# Fitting a helical minibinder to a DUF5666 domain

The site on this target, a DUF5666 domain-containing protein from Methylobacteriaceae, poses a mixed chemical problem. Its strands display leucine and valine among polar residues and long, positively charged lysines and arginines, so a binder meets oily surface and charge side by side.

Target sequence: MKPSILALALVLALPVAANAQGHSHKGPNGGELVDVAGGHAEFVDTPTEIALHLSDEDGKPVSAKGATGKATILSGGKTETVDLAPTGTKLAGALTKPLASGDKVVVSARTADGRKIQVRHVER

Starting binder, 67 residues: DEAEARRALRHLYGILRRAQREHASYAEGRPSEKYTEDDLWEIIATTIALITMIIQDYEEKARRAAQ

Co-folded model of the target and the binder:
Amino acid sequence: MKPSILALALVLALPVAANAQGHSHKGPNGGELVDVAGGHAEFVDTPTEIALHLSDEDGKPVSAKGATGKATILSGGKTETVDLAPTGTKLAGALTKPLASGDKVVVSARTADGRKIQVRHVER
Amino acid sequence: DEAEARRALRHLYGILRRAQREHASYAEGRPSEKYTEDDLWEIIATTIALITMIIQDYEEKARRAAQ
């Protein structure tokens, strides 16, 4: 059998994808709370907004002031980006349309103290 | 389906190769005019994450169909 393009592509390309994040449980804002560098992040989406809520290692919300972020959405084989702005203890950006079931989202963020965060989400 | 996943992966690997090449240009002393080195690392990491998620999603679907 010919090796599938999926298997071959995996073998060729990847530095260790060490950022595979577990989805351990729901967070206080109803989203997916995951472990990230330096604490926790909670991904939440609504029909009009993507948000990443930031907290420290103890789960205490932390200010997003000075942080930056961007969400990259893969939907229907196409990618688009949403800039995320700090608001209180979250990074948030507007959606032009609700996420569809099966959409894949990668959030890349940088905290004010220089920590890099990546969160992965698959819309149910 | 498999064909859709292959098309998405082909597209994403194209992005990855171009971003890795531009990132390597910094080591060759020819930095990108369009992207900072940090921008390129973000693109690379994001693209790898998307590729990984597609592969995992498709492998899970294949596993369930075989049950």

The binder's second helix makes most of the initial contacts. Each variant is compared with the baseline, the best design so far. All structures and effects come from computational prediction, and none has been confirmed by experiment.

## 1. M53E and I54Y

What happens when M53E and I54Y alter two neighboring hydrophobic residues?

Result: Predicted affinity falls. Met53 originally rests against target Lys104 and Arg120, and Ile54 against target Leu74 and Lys104. The variant docks differently, with Glu53 forming a salt bridge to target Lys116 and Tyr54 finding no stable partner. Lost nonpolar packing may explain this, though neither mutation is tested alone.

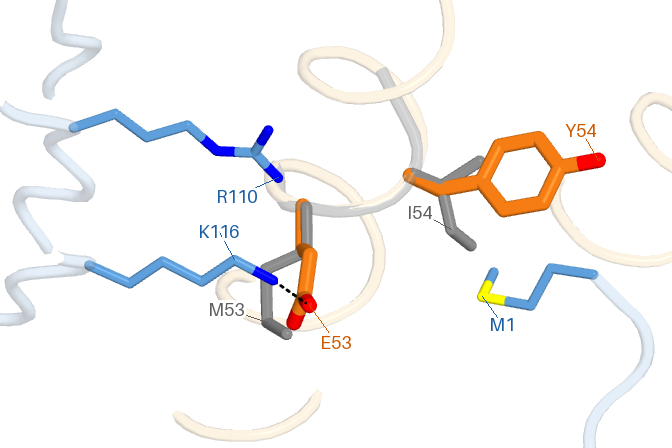
M53E and I54Y (old side chains gray, new orange) with target Met1, Arg110 and Lys116 (blue), the old binder overlaid on the new pose. Here and below, any dashes link polar atoms that lie close in one sampled model; some don't hold up in repeat predictions, and the text doesn't count them.

## 2. R10W and H11Q

How do R10W and H11Q, in the first helix, affect the design?

Result: Predicted affinity holds steady. Arg10 only grazes target Ile5, and Trp10 makes no lasting contact. Gln11, like His11, brushes target Gly77. Both positions seem peripheral in this pose, and neither mutation is kept.

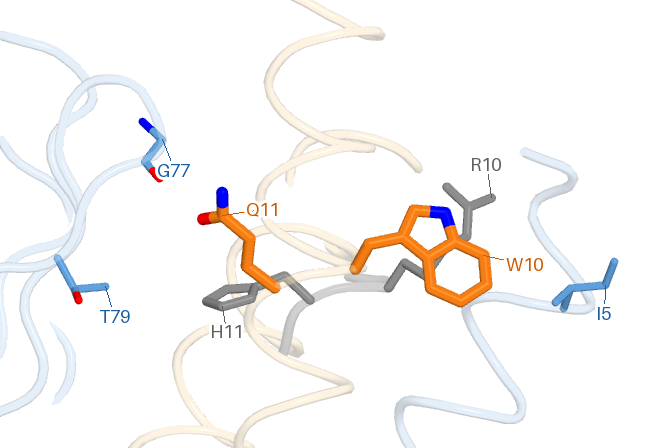
H11Q and R10W with target Ile5, Gly77 and Thr79.

## 3. L50T

What does L50T do by itself?

Result: It causes a large predicted loss. Leu50 lies against target Lys104 and Val106, whereas Thr50 has no consistent partner and the binder sits differently. Threonine is probably too short and polar to cover the valine and the hydrocarbon stem of the lysine.

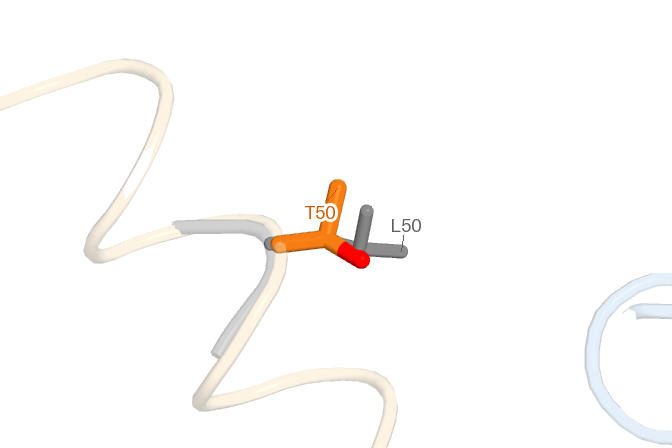
L50T, with the old binder overlaid on the new pose and no target residue near enough to draw.

## 4. A49E

How does A49E fare on this positively charged surface?

Result: The variant is expected to be a weaker binder. Ala49 touches target Val106 and Arg120. Glu49 keeps both, adding a salt bridge to Arg120, packing with target Gln118 and a hydrogen bond to target Asn19, but the pose shifts. Stripping water from the carboxylate may cost more than these contacts repay.

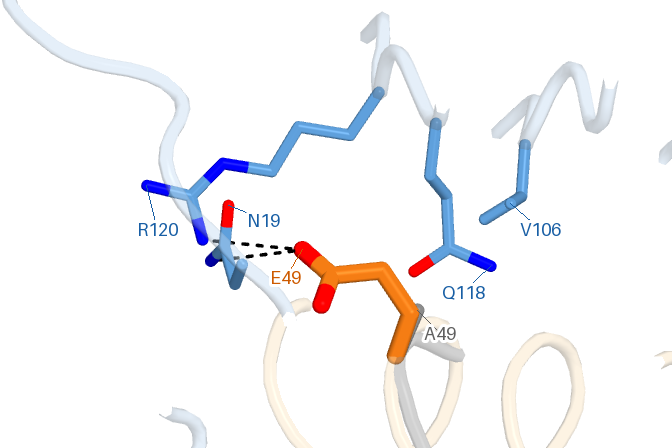
A49E with target Asn19, Val106, Gln118 and Arg120.

## 5. L16G and M53Y

What follows from combining L16G with M53Y?

Result: Predicted affinity falls sharply. No reliable complex emerges, so the new contacts are unknown. Tyrosine may fit poorly where Met53 meets target Lys104 and Arg120. Leu16 has no regular target contact, but glycine there could destabilize the first helix.

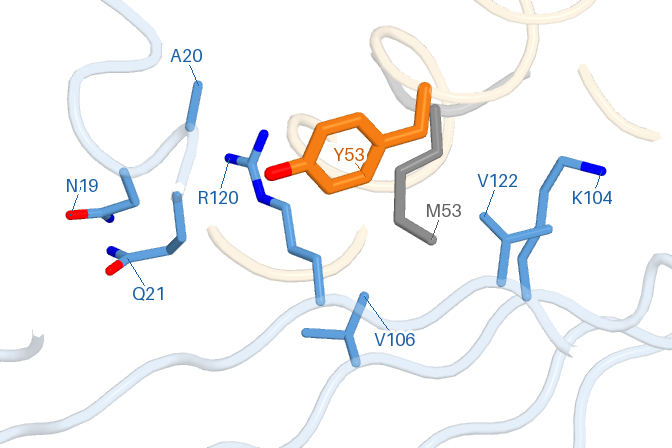
M53Y overlaid on the earlier pose, with target residues including Lys104, Val106 and Arg120.

## 6. L9A and Y58F

Where do L9A and Y58F leave the design?

Result: Predicted binding is essentially unchanged. Position 9 has no persistent target partner either way. Phe58 loses the contact of Tyr58 with target Leu6, which appears dispensable, and binder Leu50 slips off target Lys104. The baseline stays.

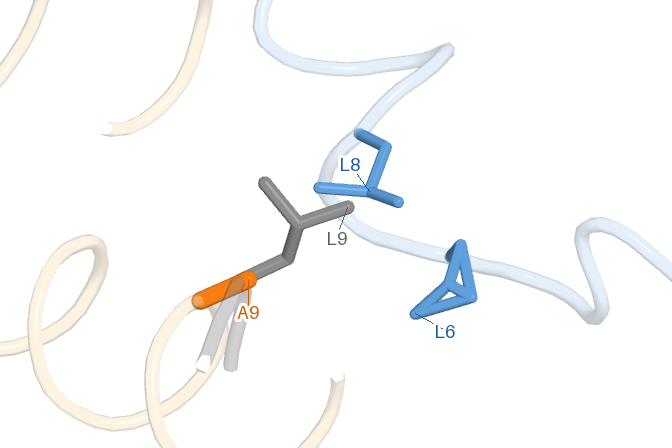
L9A with target Leu6 and Leu8.

## 7. E42S and L50V

What is the effect of shortening two side chains through E42S and L50V?

Result: A much weaker binder is expected. In the baseline, Glu42 leans on target Ser108 and Leu50 on target Lys104 and Val106; the variant cannot be placed with confidence. This echoes L50T, although E42S may contribute.

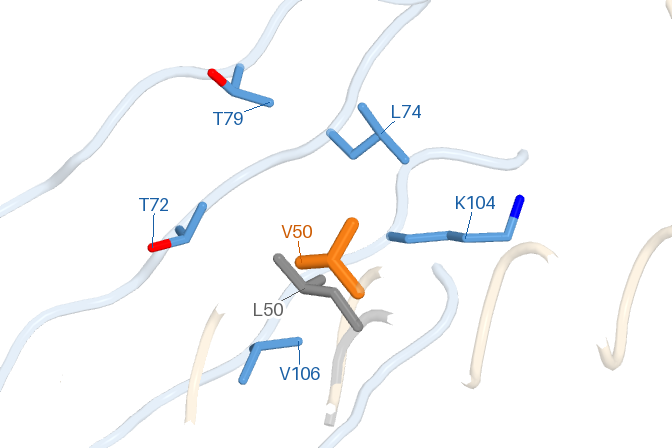
L50V with target Thr72, Leu74, Thr79, Lys104 and Val106.

## 8. I48Y and L50S

How does the binder respond to I48Y with L50S?

Result: The predicted loss is large. Ile48 normally contacts target Leu14, but the variant's docking is too uncertain to interpret. Serine presumably cannot replace the nonpolar surface of Leu50, and the role of Tyr48 remains unresolved.

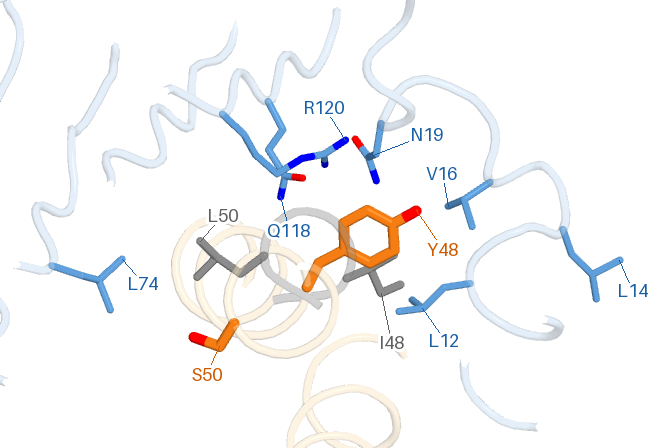
I48Y and L50S with target residues including Leu14, Leu74, Gln118 and Arg120.

## 9. A45H

What comes of introducing a ring through A45H?

Result: There is no clear predicted change. The backbone of Ala45 hydrogen-bonds to target Gln118, which His45 only skims. That bond seems to matter little, and alanine stays.

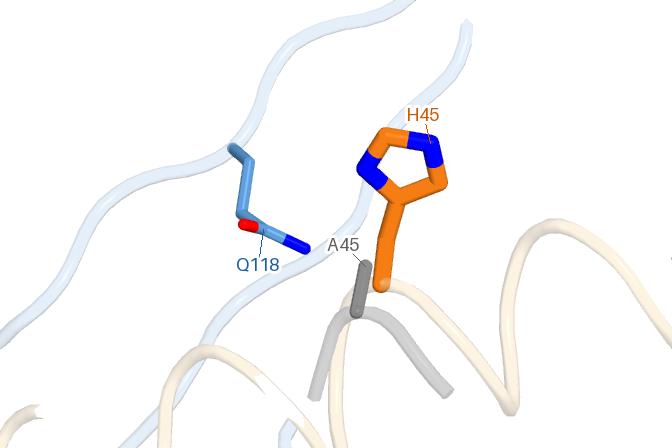
A45H with target Gln118.

## 10. E2D and L50V

E2D and L50V each remove one carbon; what is their joint effect?

Result: Predicted affinity drops steeply. Glu2 has no settled target contact, while Leu50 covers target Lys104 and Val106. The variant lacks a dependable pose, and L50V is the likelier cause, given the other substitutions there.

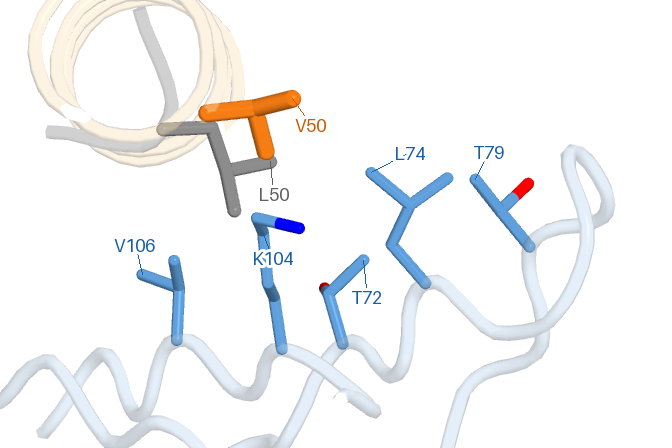
L50V with target residues including Leu74, Lys104 and Val106.

## 11. A49S

What does adding a hydroxyl through A49S do?

Result: Expected binding stays level. Ser49 trades alanine's packing against target Val106 and Arg120 for a hydrogen bond to target Gln118, while binder His11 engages target Lys78 and Thr79. These changes may cancel out, and the mutation is not retained.

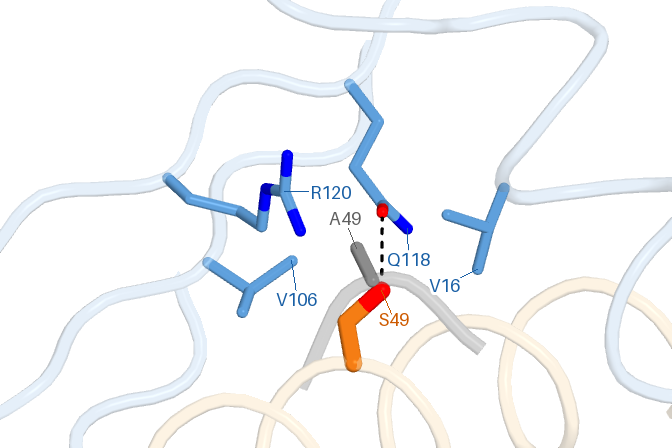
A49S with target Val16, Val106, Gln118 and Arg120.

## 12. R10F and A49L

How do the hydrophobic mutations R10F and A49L perform?

Result: They bring neither a predicted gain nor a loss. Phe10 gives up a faint contact with target Ile5. Leu49 keeps target Val106 and Arg120 and reaches Gln118, suggesting that bulk alone does not explain the A49E result. The baseline stands.

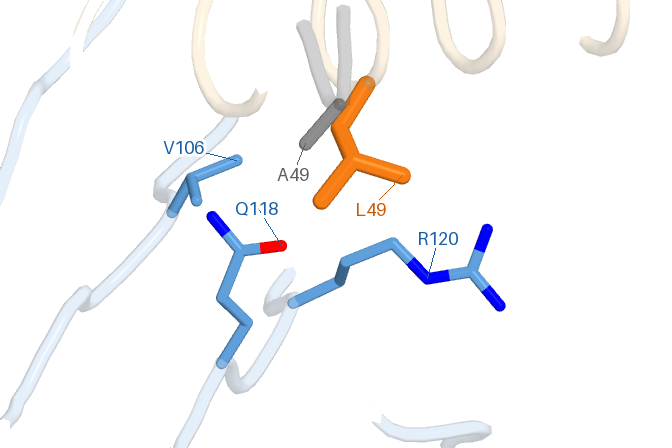
A49L with target Val106, Gln118 and Arg120.

## 13. I48Q and I54H

What happens when I48Q and I54H make two positions more polar?

Result: Predicted affinity rises, and both mutations enter the baseline. Ile48's packing against target Leu14 fades to a light touch on Leu14 and Pro15. His54 retains target Leu74 but loses its packing with Lys104. Elsewhere, binder Leu12 meets target Leu74, and binder His11 gains target Lys78 and a hydrogen bond to the Thr79 backbone. The first helix may thus help, although similar His11 contacts bring no predicted gain with A49S.

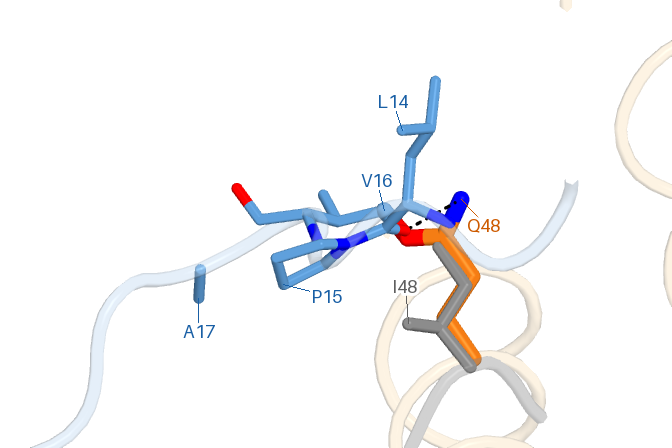
I48Q with target Leu14, Pro15, Val16 and Ala17.

## 14. M53W and I55Y

How does this baseline respond to the aromatic pair M53W and I55Y?

Result: It is expected to become a far weaker binder. Met53 nestles against target Lys104, Arg120 and His121, and Ile55 against target Ala9, but the variant has no trustworthy placement. As with M53Y, a rigid ring may fit worse than flexible methionine, though neither variant isolates that effect.

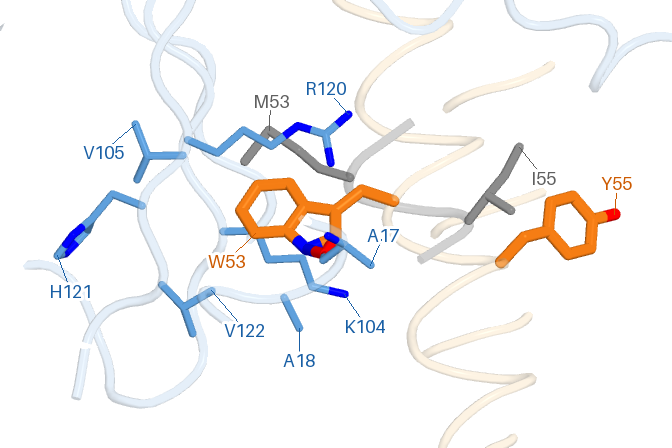
M53W and I55Y with target residues including Lys104, Arg120 and His121.

## 15. T36G and A45M

What do T36G, in the binder's loop, and A45M do together?

Result: Predicted affinity hardly moves, and neither is adopted. Position 36 stays free of lasting contacts, and Met45 merely grazes target Gln118, replacing a backbone hydrogen bond. Binder Asp38 loses its salt bridge to target Lys116 without evident net cost.

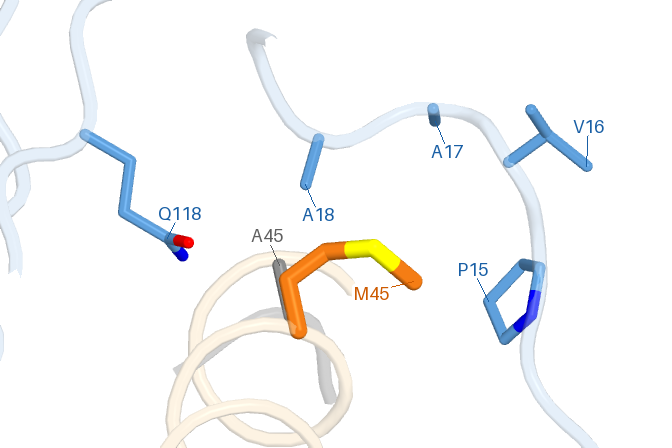
A45M with target Pro15, Val16, Ala17, Ala18 and Gln118.

## 16. H11Y and I55F

How does a variant carrying H11Y and I55F compare?

Result: It shows a predicted loss. Tyr11 preserves packing with target Lys78 and Thr79 and a hydrogen bond to Thr79, but lacks histidine's bond to that residue's backbone. Phe55, like Ile55, contacts target Ala9. Either the missing bond or the added bulk could be responsible.

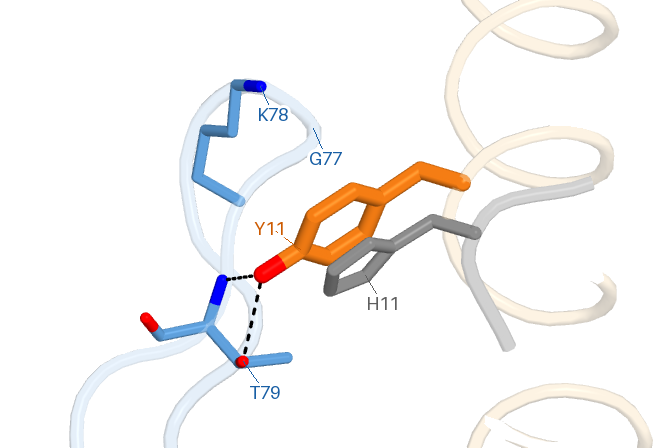
H11Y with target Gly77, Lys78 and Thr79.

## 17. Y58V

What does removing a ring through Y58V do?

Result: The variant is expected to be a stronger binder and becomes the baseline. Tyr58 rests on target Leu6, whereas Val58 has no stable partner. Phe58 also loses that contact, with no predicted benefit, so the contacts do not explain this outcome.

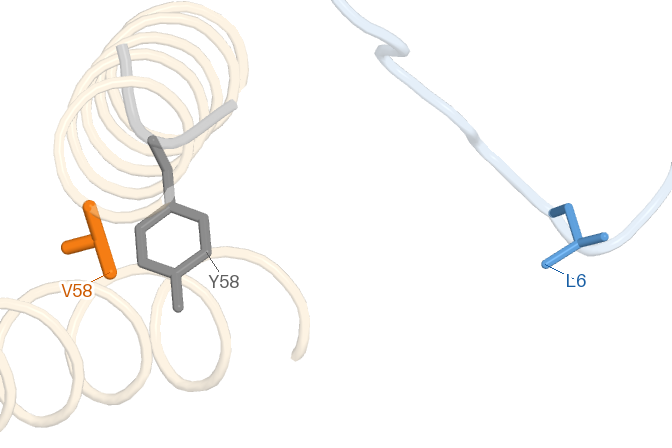
Y58V with target Leu6.

## 18. A8I and T36D

What results from pairing A8I with T36D?

Result: Predicted affinity declines. Ile8 touches target Leu74 and Gly77 just as Ala8 does, and position 36 remains unengaged. However, binder His11 loses its packing with target Lys78 and Thr79 and its bond to the Thr79 backbone. The larger isoleucine may push the helix away, though Asp36 could also matter.

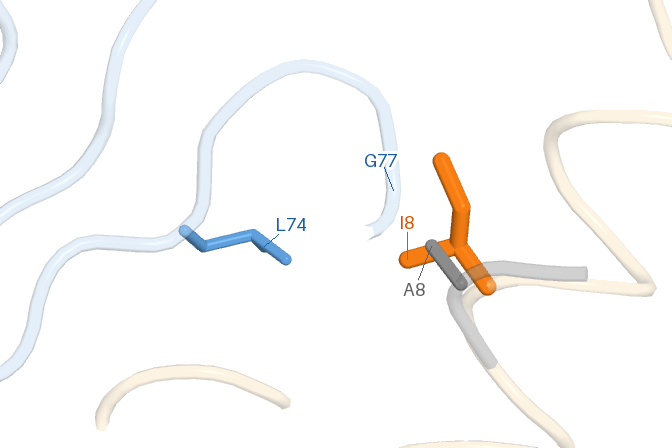
A8I with target Leu74 and Gly77, the old binder overlaid on the new pose.

## 19. S25G and H54V

How do S25G and H54V affect the design?

Result: They yield a predicted gain, and both are kept. His54 by now only brushes target Leu74 and Lys104, while Val54 settles against Lys104 in a shifted pose. Position 25 has no regular target contact before or after. Valine's packing is a plausible cause, but the two effects cannot be separated.

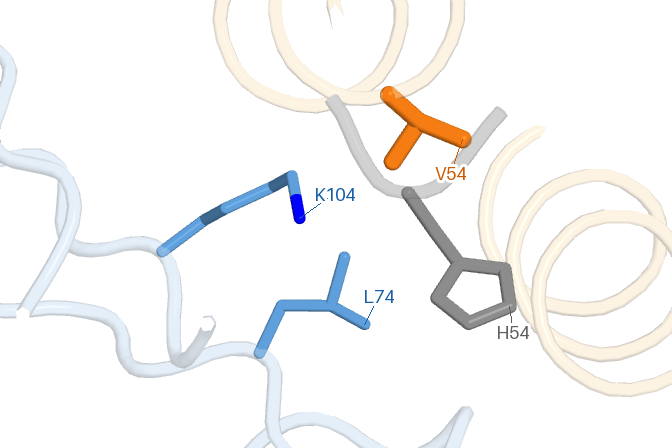
H54V with target Leu74 and Lys104.

## What this target wants

The best design carries S25G, I48Q, I54V and Y58V. It has a confidently modelled interface and is expected to be a much stronger binder than the start.

Final sequence: DEAEARRALRHLYGILRRAQREHAGYAEGRPSEKYTEDDLWEIIATTQALITMVIQDVEEKARRAAQ

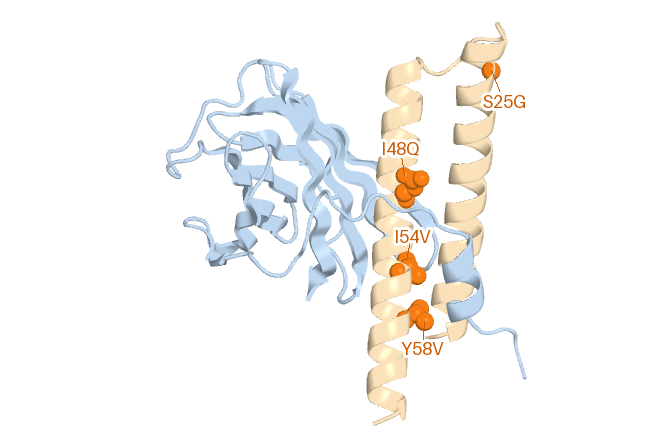
The final complex, with the target pale blue, the binder pale orange and side chains that differ from the start as orange spheres.

The predictions favor a largely nonpolar face on the second helix. Leucine at binder position 50, against target Lys104 and Val106, has the strongest support. Beside it, flexible Met53 spans target Lys104, Arg120 and His121, compact Val54 meets Lys104, and Thr46 covers target Thr72 and Val106. Position 49 accepts uncharged alanine, serine or leucine.

Acidic residues flank this face: binder Asp38 pairs with target Arg110 and Lys116, Asp57 pairs with target Lys104, and Glu42 rests on target Ser108, although none is varied alone. On the first helix, the favored arrangement has Glu4 at target Gly76, a small Ala8 over target Leu74, and His11 hydrogen-bonded to target Thr79.

The predictions argue against shorter side chains at binder position 50 and glutamate at 49, even with a salt bridge on offer. More tentatively, because the evidence comes from paired mutations, they disfavor glutamate or aromatic rings at 53 and extra bulk at 8, 11 and 55.